Tuning a helical minibinder against ribosomal protein bL17

The starting design is a 76-residue helical minibinder that rests its first and third helices, along with nearby loops, against bL17, a protein of the large ribosomal subunit from Spirochaetota. Every structure and binding outcome here comes from computation, and nothing has been measured.

Target sequence: MNHKMGYNKLNRDAAHRKAMIRNQVSMLFRQEKIITTKAKALETRRQAERLITRAKVDSVHNRRIVSSRVCGEDVVAKLFTDIAPRFKERNGGYTRIIKLGNRANDAASLVVLELVGQKADEKKNERDKRKAQRKAKKQA

Starting binder: SLEARLIALAVRLQDLPADDPEEFERVADEMKAVFRQIKNPSPKFIEILRLFEKDGILGPLQQRLFDSFMREVEAQ

Predicted complex (target, then binder):
């Protein structure tokens, strides 16, 4: 019994990190944007993109698996009904990482991890449409 | 620099295990103390703090402590 009662700090720290990554994946799906360190963002991205790919097939089995890996029924519903359909025609690359700090501030290598296809992407698409329209007018 | 130190404290608050509330309070108090020494905080630094407030994925206690800190930031 003393052996079981004496689990070490590394096991507790690993459990806390796993729970933190699960929380970050859940928040990424809720808010579609999170701030964290680069190391955490890379792990959160890996887990989040695997779940997005799985959520493209909406089944009881896949909802059960996703439910075990994120926090909240609202996140599961959003992933299957809103997020995954946006990425139906994309194979991976559902997120991007934007560095916030420079090397002088690198005690914590901060990044933003976000889903692609947000407002900034919509503005870029609008500019591309305007450029194509101007080209068509010149050739006519 | 003081801004870099405060950002490192915010990351530490994000990373602390949930079972040490005294350390959460100590870190939050140090964040307040460091912020009081910063005379002209850069716009980028304030933007990072606001990102932590909205998107930092803090637990309930850490979020309350960070919100208390952010009220001081906004009161200046």
């Amino acid at each position: 019994m003393n052996h079981k009662m004496g689990y070490n700090k590394l096991n507790r720290d690993a459990a806390h990190r796993k729970a933190m990554i699960r929380n970050q994946v859940s928040m990424l799906f809720r808010q579609e944007k999170i701030i964290t360190t680069k190391a955490k963002a890379l792990e959160t991205r890996r887990q989040a993109e695997r779940l997005i790919t799985r959520a493209k097939v909406d089944s009881v089995h896949n909802r059960r698996i996703v439910s075990s890996r994120v926090c909240g029924e609202d996140v599961v519903a959003k992933l299957f009904t809103d997020i995954a359909p946006r990425f139906k025609e994309r194979n991976g690359g559902y997120t991007r990482i934007i560095k916030l700090g420079n090397r002088a501030n690198d005690a914590a290598s901060l990044v933003v991890l976000e889903l692609v296809g947000q407002k900034a992407d919509e503005k870029k698409n609008e500019r591309d449409k305007r450029k194509a329209q101007r080209k068509a007018k010149k050739q006519a | 620099s003081l801004e870099a130190r405060l950002i490192a404290l915010a990351v530490r608050l994000q990373d602390l295990p949930a079972d040490d509330p005294e350390e959460f309070e100590r870190v939050a108090d140090e964040m307040k103390a460091v912020f009081r020494q910063i005379k002209n905080p850069s716009p980028k630094f304030i933007e990072i703090l606001r990102l932590f407030e909205k998107d930092g994925i803090l637990g309930p206690l850490q979020q309350r402590l960070f919100d208390s800190f952010m009220r001081e930031v906004e009161a200046q």

On the binder's first helix, Ile7 lies against target Leu110, and Val11 against target Thr37 and Ala108. Binder Gln14 hydrogen-bonds to the target's Ile35 backbone and to Lys40, which also forms a salt bridge with binder Asp15. In the following loop, Pro17 leans on target His16 and Asp19 pairs with target Arg12.

From the third helix, binder Lys44 reaches target Leu100, while Leu51 and Phe52 cover a hydrophobic patch made of target Ile35, Leu100 and Leu110. Binder Asp55 lies along the target strand from Lys33 to Ile35. Just past it, binder Ile57 sits among target Asn23, Gln24, Met27 and Ile34. Each mutant is made from the running best and compared with it, beginning with this design.

Q: What does p.Ser1Leu + p.Asp19Gln do?

A: Predicted affinity decreases sharply. Binder Ser1 only grazes target Asn105, whereas Asp19 has a salt bridge to target Arg12 that a neutral glutamine cannot keep. The lost charge may matter, but the mutant has no reliable placement on the target, and neither substitution is tested alone.

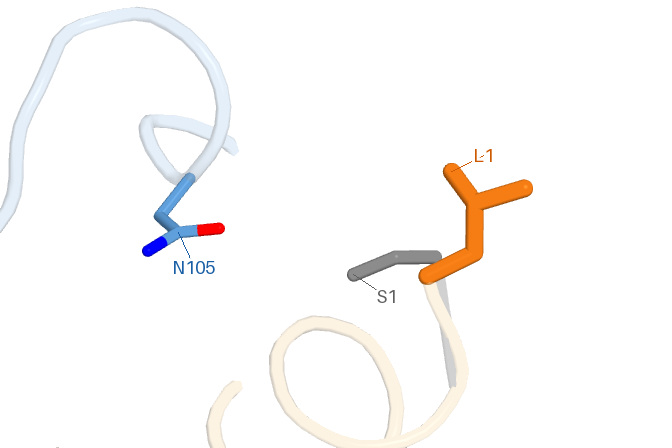
The p.Ser1Leu site near target Asn105, overlaid on the earlier design's pose, with the old side chain gray, the new one orange and the target blue. Here and below, any dashes link polar atoms that lie close in one sampled model; the text follows the consensus of the predictions, so the two can differ.

Q: How does p.Gln14Asn + p.Lys44Val fare?

A: It is expected to hurt badly, and no dependable complex emerges. Asparagine may be too short for the hydrogen bonds that binder Gln14 makes to target Ile35 and Lys40. A valine side chain also cannot replace lysine's bond to the target's Leu100 backbone. Either change could be responsible.

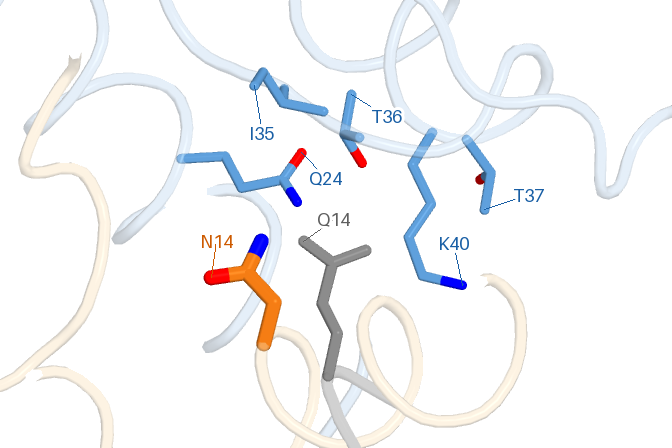
The p.Gln14Asn site with target Gln24, Ile35, Thr36, Thr37 and Lys40.

Q: What happens with p.Phe52Ile?

A: The modelled interaction gets much weaker. Binder Phe52 presses against target Ile35 and Leu110, and with isoleucine the binder's position becomes uncertain. Both side chains are hydrophobic, so the ring's size and flat shape probably matter.

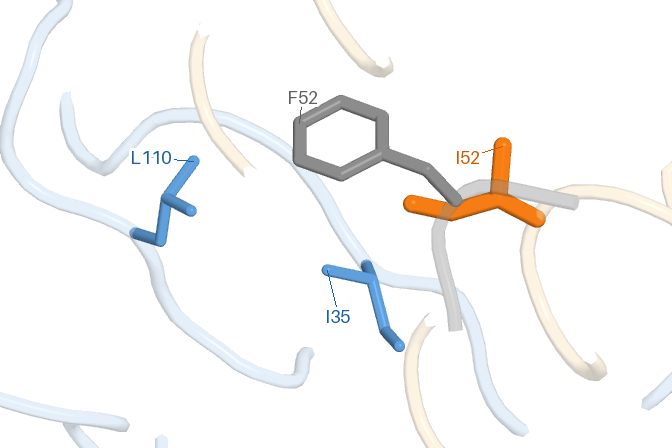
The p.Phe52Ile site beside target Ile35 and Leu110.

Q: And p.Asp55Gln?

A: This brings a large decrease in predicted affinity. Binder Asp55 rests on target Lys33 and Ile34, and its backbone hydrogen-bonds to that of Ile35. Glutamine could in principle do the same, so these contacts do not explain why the mutant finds no convincing fit.

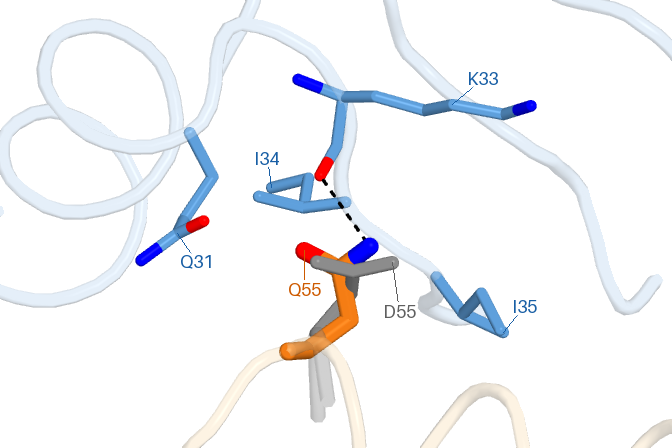
The p.Asp55Gln site with target Gln31, Lys33, Ile34 and Ile35.

Q: What is the effect of p.Gln14Met?

A: The modelled interaction becomes far weaker, with no trustworthy bound arrangement. Methionine is about as long as glutamine but has no amide to bond with target Ile35 and Lys40. That suggests the starting design depends on polar contacts here.

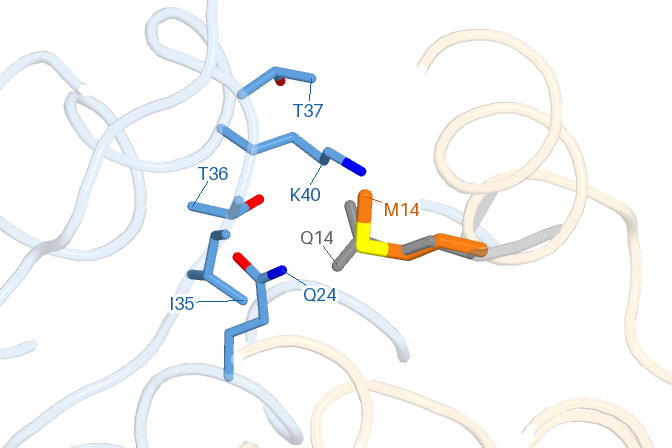
The p.Gln14Met site, overlaid on the earlier pose, near target Ile35, Thr36 and Lys40.

Q: What about p.Asp19Asn + p.Asp55Thr?

A: The pair is expected to hurt a great deal, and the binder can no longer be placed reliably. Asparagine removes the charge facing target Arg12. Threonine puts a side chain that branches near the backbone, generally unfavorable in a helix, beside target Lys33 and Ile34. Their effects cannot be separated.

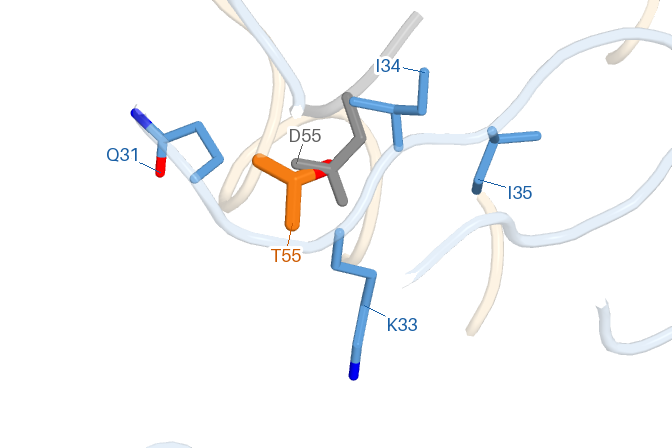
The p.Asp55Thr site alongside target Gln31, Lys33, Ile34 and Ile35.

Q: How does p.Ala8Phe turn out?

A: Predicted affinity decreases steeply. Binder Ala8, in the first helix, has no lasting contact with the target, and the mutant has no clear docking position. A bulky ring might crowd the interface or disturb the binder's own packing.

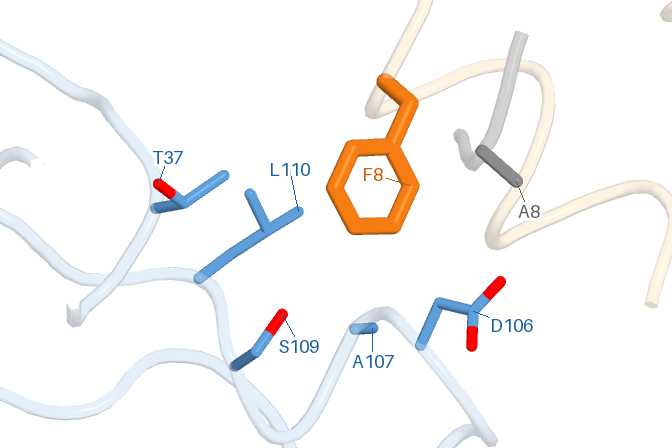
The p.Ala8Phe site near target Thr37, Asp106, Ala107, Ser109 and Leu110.

Q: What comes of p.Asp19Met + p.Lys44Arg?

A: The modelled interaction gets much weaker, and the bound geometry is uncertain. Methionine cannot form a salt bridge with target Arg12, while arginine keeps lysine's charge but brings a broader tip toward target Leu100. Either may contribute, and the starting design remains the running best.

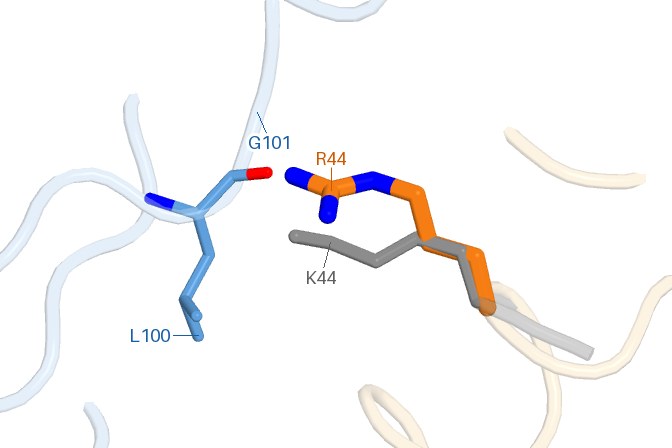
The p.Lys44Arg site, overlaid on the earlier pose, with target Leu100 and Gly101.

Q: What does p.Glu53Gln do?

A: Predicted affinity increases, and this mutant becomes the running best. Position 53 is on the binder's third helix, and neither side chain holds a contact with the target. Nearby, binder Asp55 gains packing against target Ile35, while binder Leu51 loses it with target Leu100, and Phe52 with target Ile35. Removing a negative charge may let the helix settle differently, but the contacts give no clear explanation.

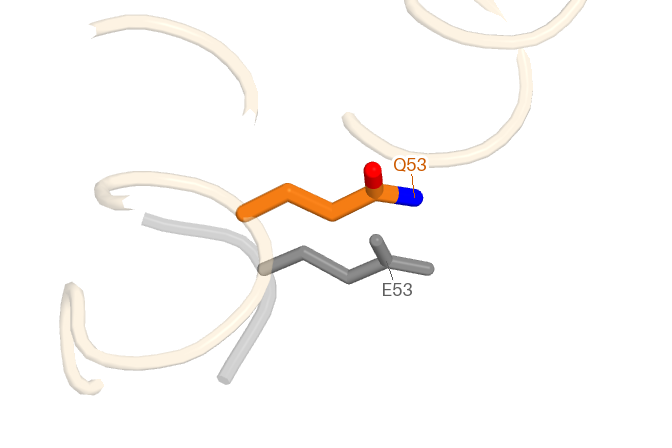
The p.Glu53Gln site, with no target residue close enough to draw.

Q: How does p.Asp19Glu + p.Ile57Leu fare?

A: It is expected to hurt severely. In the running best, binder Asp19 merely brushes target His16, while Ile57 nestles against target Gln24, Met27 and Ile34. Both substitutions preserve chemical character, yet the mutant cannot be docked with confidence. Side-chain shape in one or both loops may be the cause.

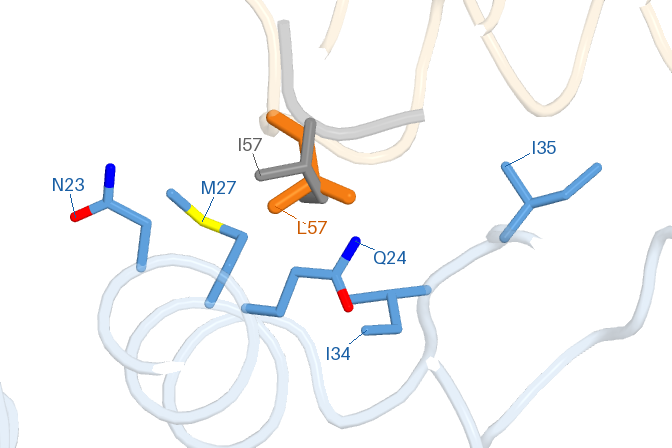
The p.Ile57Leu site among target Asn23, Gln24, Met27, Ile34 and Ile35.

Q: What happens with p.Asp55Tyr?

A: The modelled interaction gets stronger, so Tyr55 joins Gln53 in the running best. At this stage binder Asp55 touches target Ile34 and Ile35. Tyrosine keeps that packing and the backbone hydrogen bond to Ile35, and also reaches target Lys33. Its broad ring plausibly covers the strand, including the hydrocarbon stem of that lysine, in a way glutamine and threonine cannot, although those were tried before Gln53 was present.

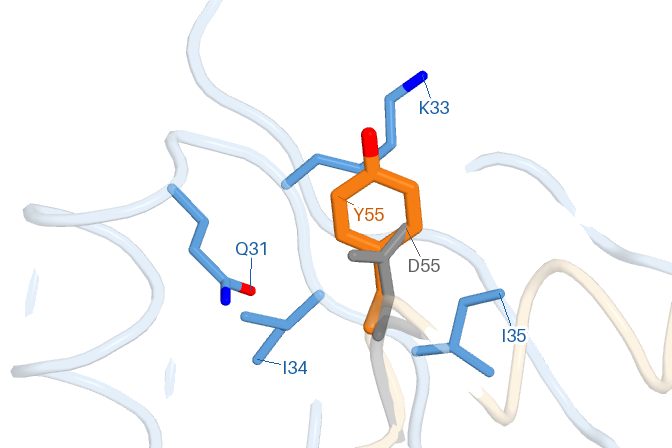
The p.Asp55Tyr site with target Gln31, Lys33, Ile34 and Ile35.

Q: And p.Gln14Ser + p.Phe52Val?

A: Predicted affinity decreases. Binder Gln14 now hydrogen-bonds to target Thr36 as well as Lys40 and the Ile35 backbone, whereas serine hardly reaches Lys40. Valine trades Phe52's packing against target Leu110 for glancing contact with Ile35 and Leu110. Elsewhere, binder Asp15 loses a backbone hydrogen bond to target His16, and Tyr55 picks up target Gln31. The smaller side chains probably leave the interface underfilled.

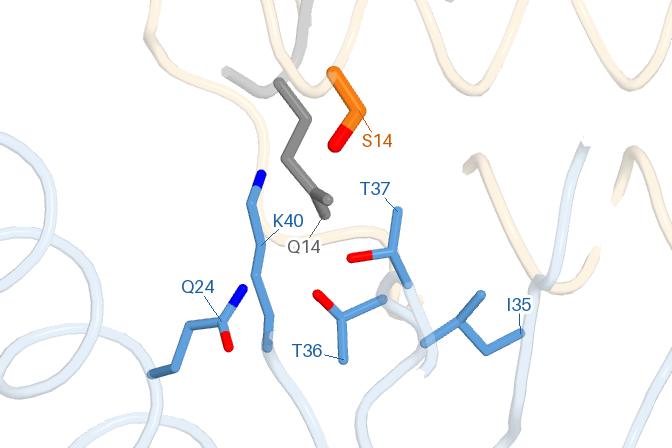
The p.Gln14Ser site facing target Gln24, Ile35, Thr36, Thr37 and Lys40.

Q: What is the effect of p.Glu3Gln?

A: Predicted affinity stays about the same, and the substitution is not kept. Neither residue at this early position in the binder's first helix engages the target consistently. The same swap is favored at position 53, so removing a negative charge does not seem to be a general recipe.

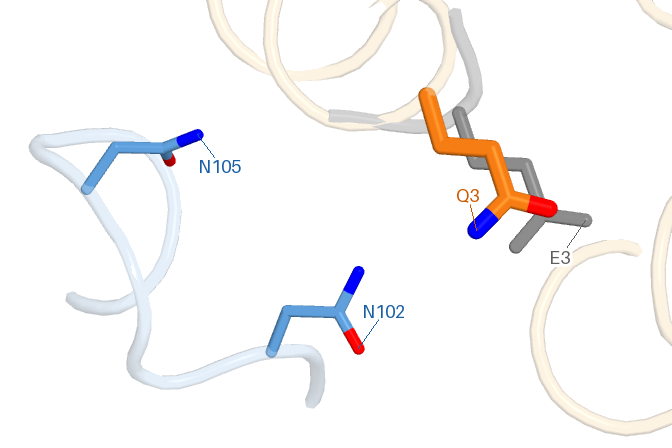
The p.Glu3Gln site near target Asn102 and Asn105.

Q: What about p.Ile7Met + p.Gln14Ile?

A: The modelled interaction gets far weaker. Methionine only skims target Leu110, where Ile7 sits firmly. Binder Ile14 lies against target Thr36 and Lys40 and has a backbone hydrogen bond to Lys40, but glutamine's bonds to Ile35 and Thr36 are gone. Binder Val11, Asp15 and Leu51 also lose contacts with target Thr37, His16 and Ile35, respectively. Although binder Tyr55 gains target Gln31, both helices appear to loosen.

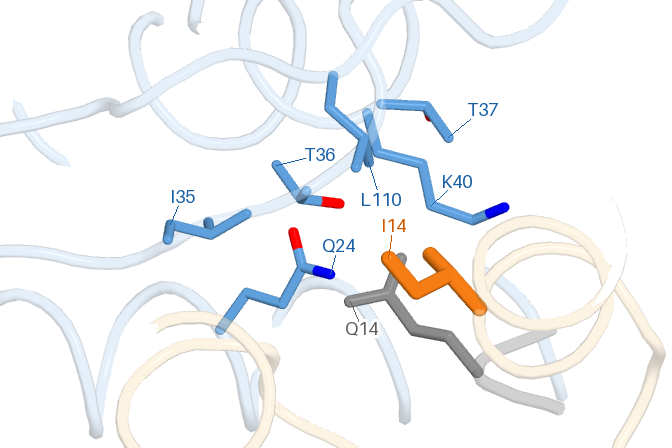
The p.Gln14Ile site with target Ile35, Thr36, Thr37, Lys40 and Leu110.

Q: How does p.Ile7Glu + p.Gln14Ser turn out?

A: The modelled interaction is essentially unchanged, and the running best stands. Binder Glu7 still lies against target Leu110, presumably through its hydrocarbon portion. Ser14 has no persistent contact, and binder Tyr55 again gains target Gln31. Gln14's hydrogen bonds may therefore be dispensable by this stage, unless Glu7 compensates. This hints that Val52 is the costlier half of the earlier serine mutant.

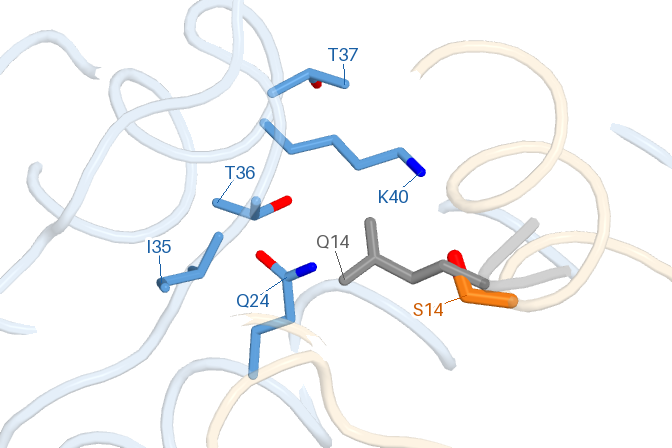
The p.Gln14Ser site in this mutant, with target Ile35, Thr36 and Lys40.

Q: What comes of p.Ile57Gly + p.Leu58Phe?

A: The pair is expected to help, and both substitutions enter the running best. Glycine gives up Ile57's packing against target Gln24, Met27 and Ile34, and its backbone hydrogen-bonds to target Asn23 instead. Binder position 58 has no stable target contact before or after. Binder Lys44 regains its bond to the target's Leu100 backbone, and Tyr55 exchanges packing against target Ile35 for Gln31. Glycine's flexibility may let the loop approach differently, and Phe58 may support it from within the binder, but neither can be credited alone.

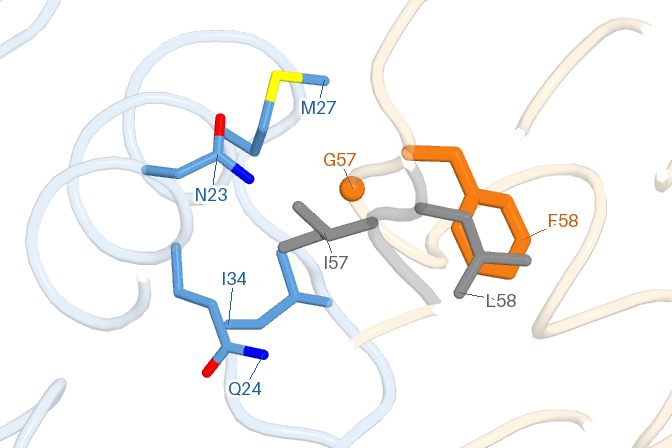
The p.Ile57Gly + p.Leu58Phe sites with target Asn23, Gln24, Met27 and Ile34.

Q: What does p.Phe69Leu do?

A: It is expected to make little difference and is not carried forward. That fits its location on the binder's fourth helix, where neither side chain keeps in touch with the target.

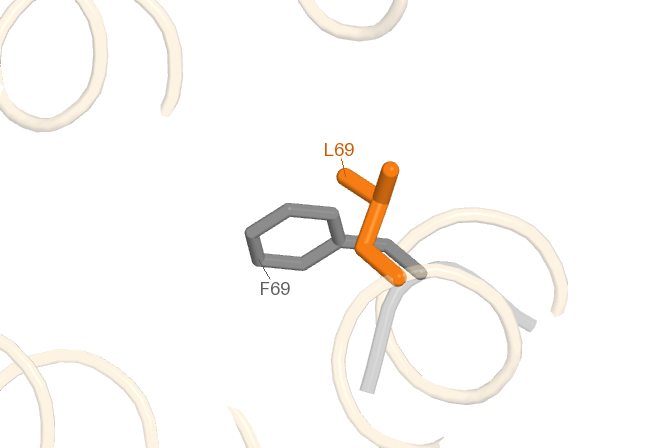
The p.Phe69Leu site, with no target residue near enough to show.

Q: What happens with p.Phe52Met?

A: Predicted affinity decreases. In the running best, binder Phe52 spans target Ile35 and Leu110, but methionine holds only Ile35. Binder Leu51 also slips off target Leu100, although Tyr55 regains packing against target Ile35. As with isoleucine and valine, a nonaromatic side chain seems to fill this spot less well than the ring.

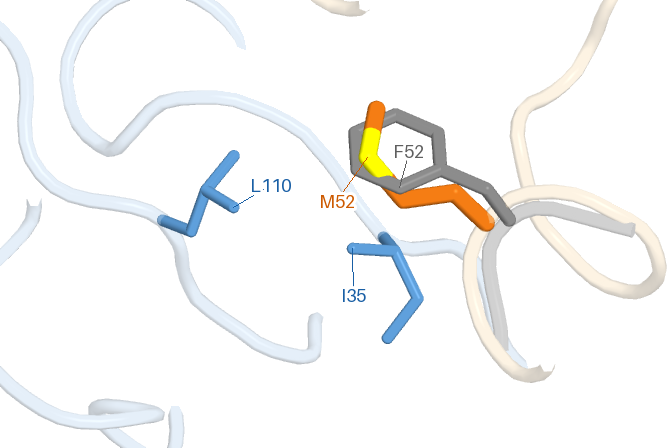
The p.Phe52Met site beside target Ile35 and Leu110.

The best design overall carries p.Glu53Gln + p.Asp55Tyr + p.Ile57Gly + p.Leu58Phe. Its predicted affinity is far higher than that of the starting design, and its interface is modelled with confidence.

Final binder: SLEARLIALAVRLQDLPADDPEEFERVADEMKAVFRQIKNPSPKFIEILRLFQKYGGFGPLQQRLFDSFMREVEAQ

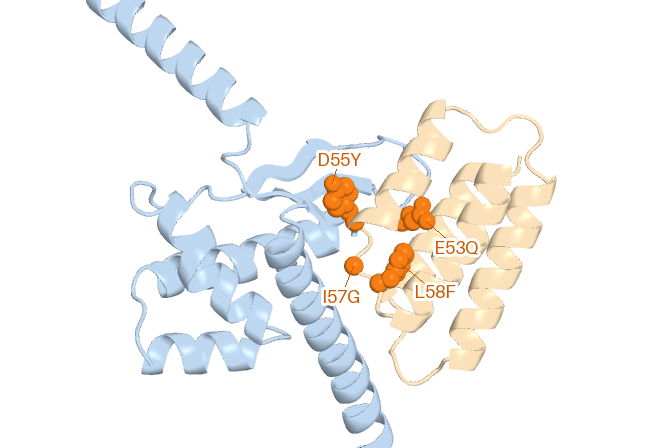
The whole final complex, with the target pale blue, the binder pale orange and the side chains that differ from the start as orange spheres.

The predictions favor a binder that covers the target's Ile35, Leu100 and Leu110 with hydrophobic side chains, here Ile7, Ile48, Leu51 and Phe52. Phenylalanine is preferred over every alternative tried at 52. Next to this patch, they favor tyrosine at binder position 55, lying across target Gln31, Lys33 and Ile34 with its backbone bonded to Ile35. They also favor neutral Gln53, and Gly57 together with Phe58, which lets the loop's backbone meet target Asn23.

Around that core, binder Gln14 and Asp15 give target Lys40 polar and acidic partners, and Val11 and Pro17 rest on target Thr37 and His16. Binder Lys44 bonds to the backbone of target Leu100, and the backbone of Lys54 to target Gln31. The predictions argue against hydrophobic residues at binder position 14, though serine is tolerated there alongside Glu7. They also disfavor a bulky ring at 8, glutamine at 55 and losing the ring at 52. Every mutant that alters Asp19 fares much worse, but each carries another substitution, so the need for that aspartate remains unproven.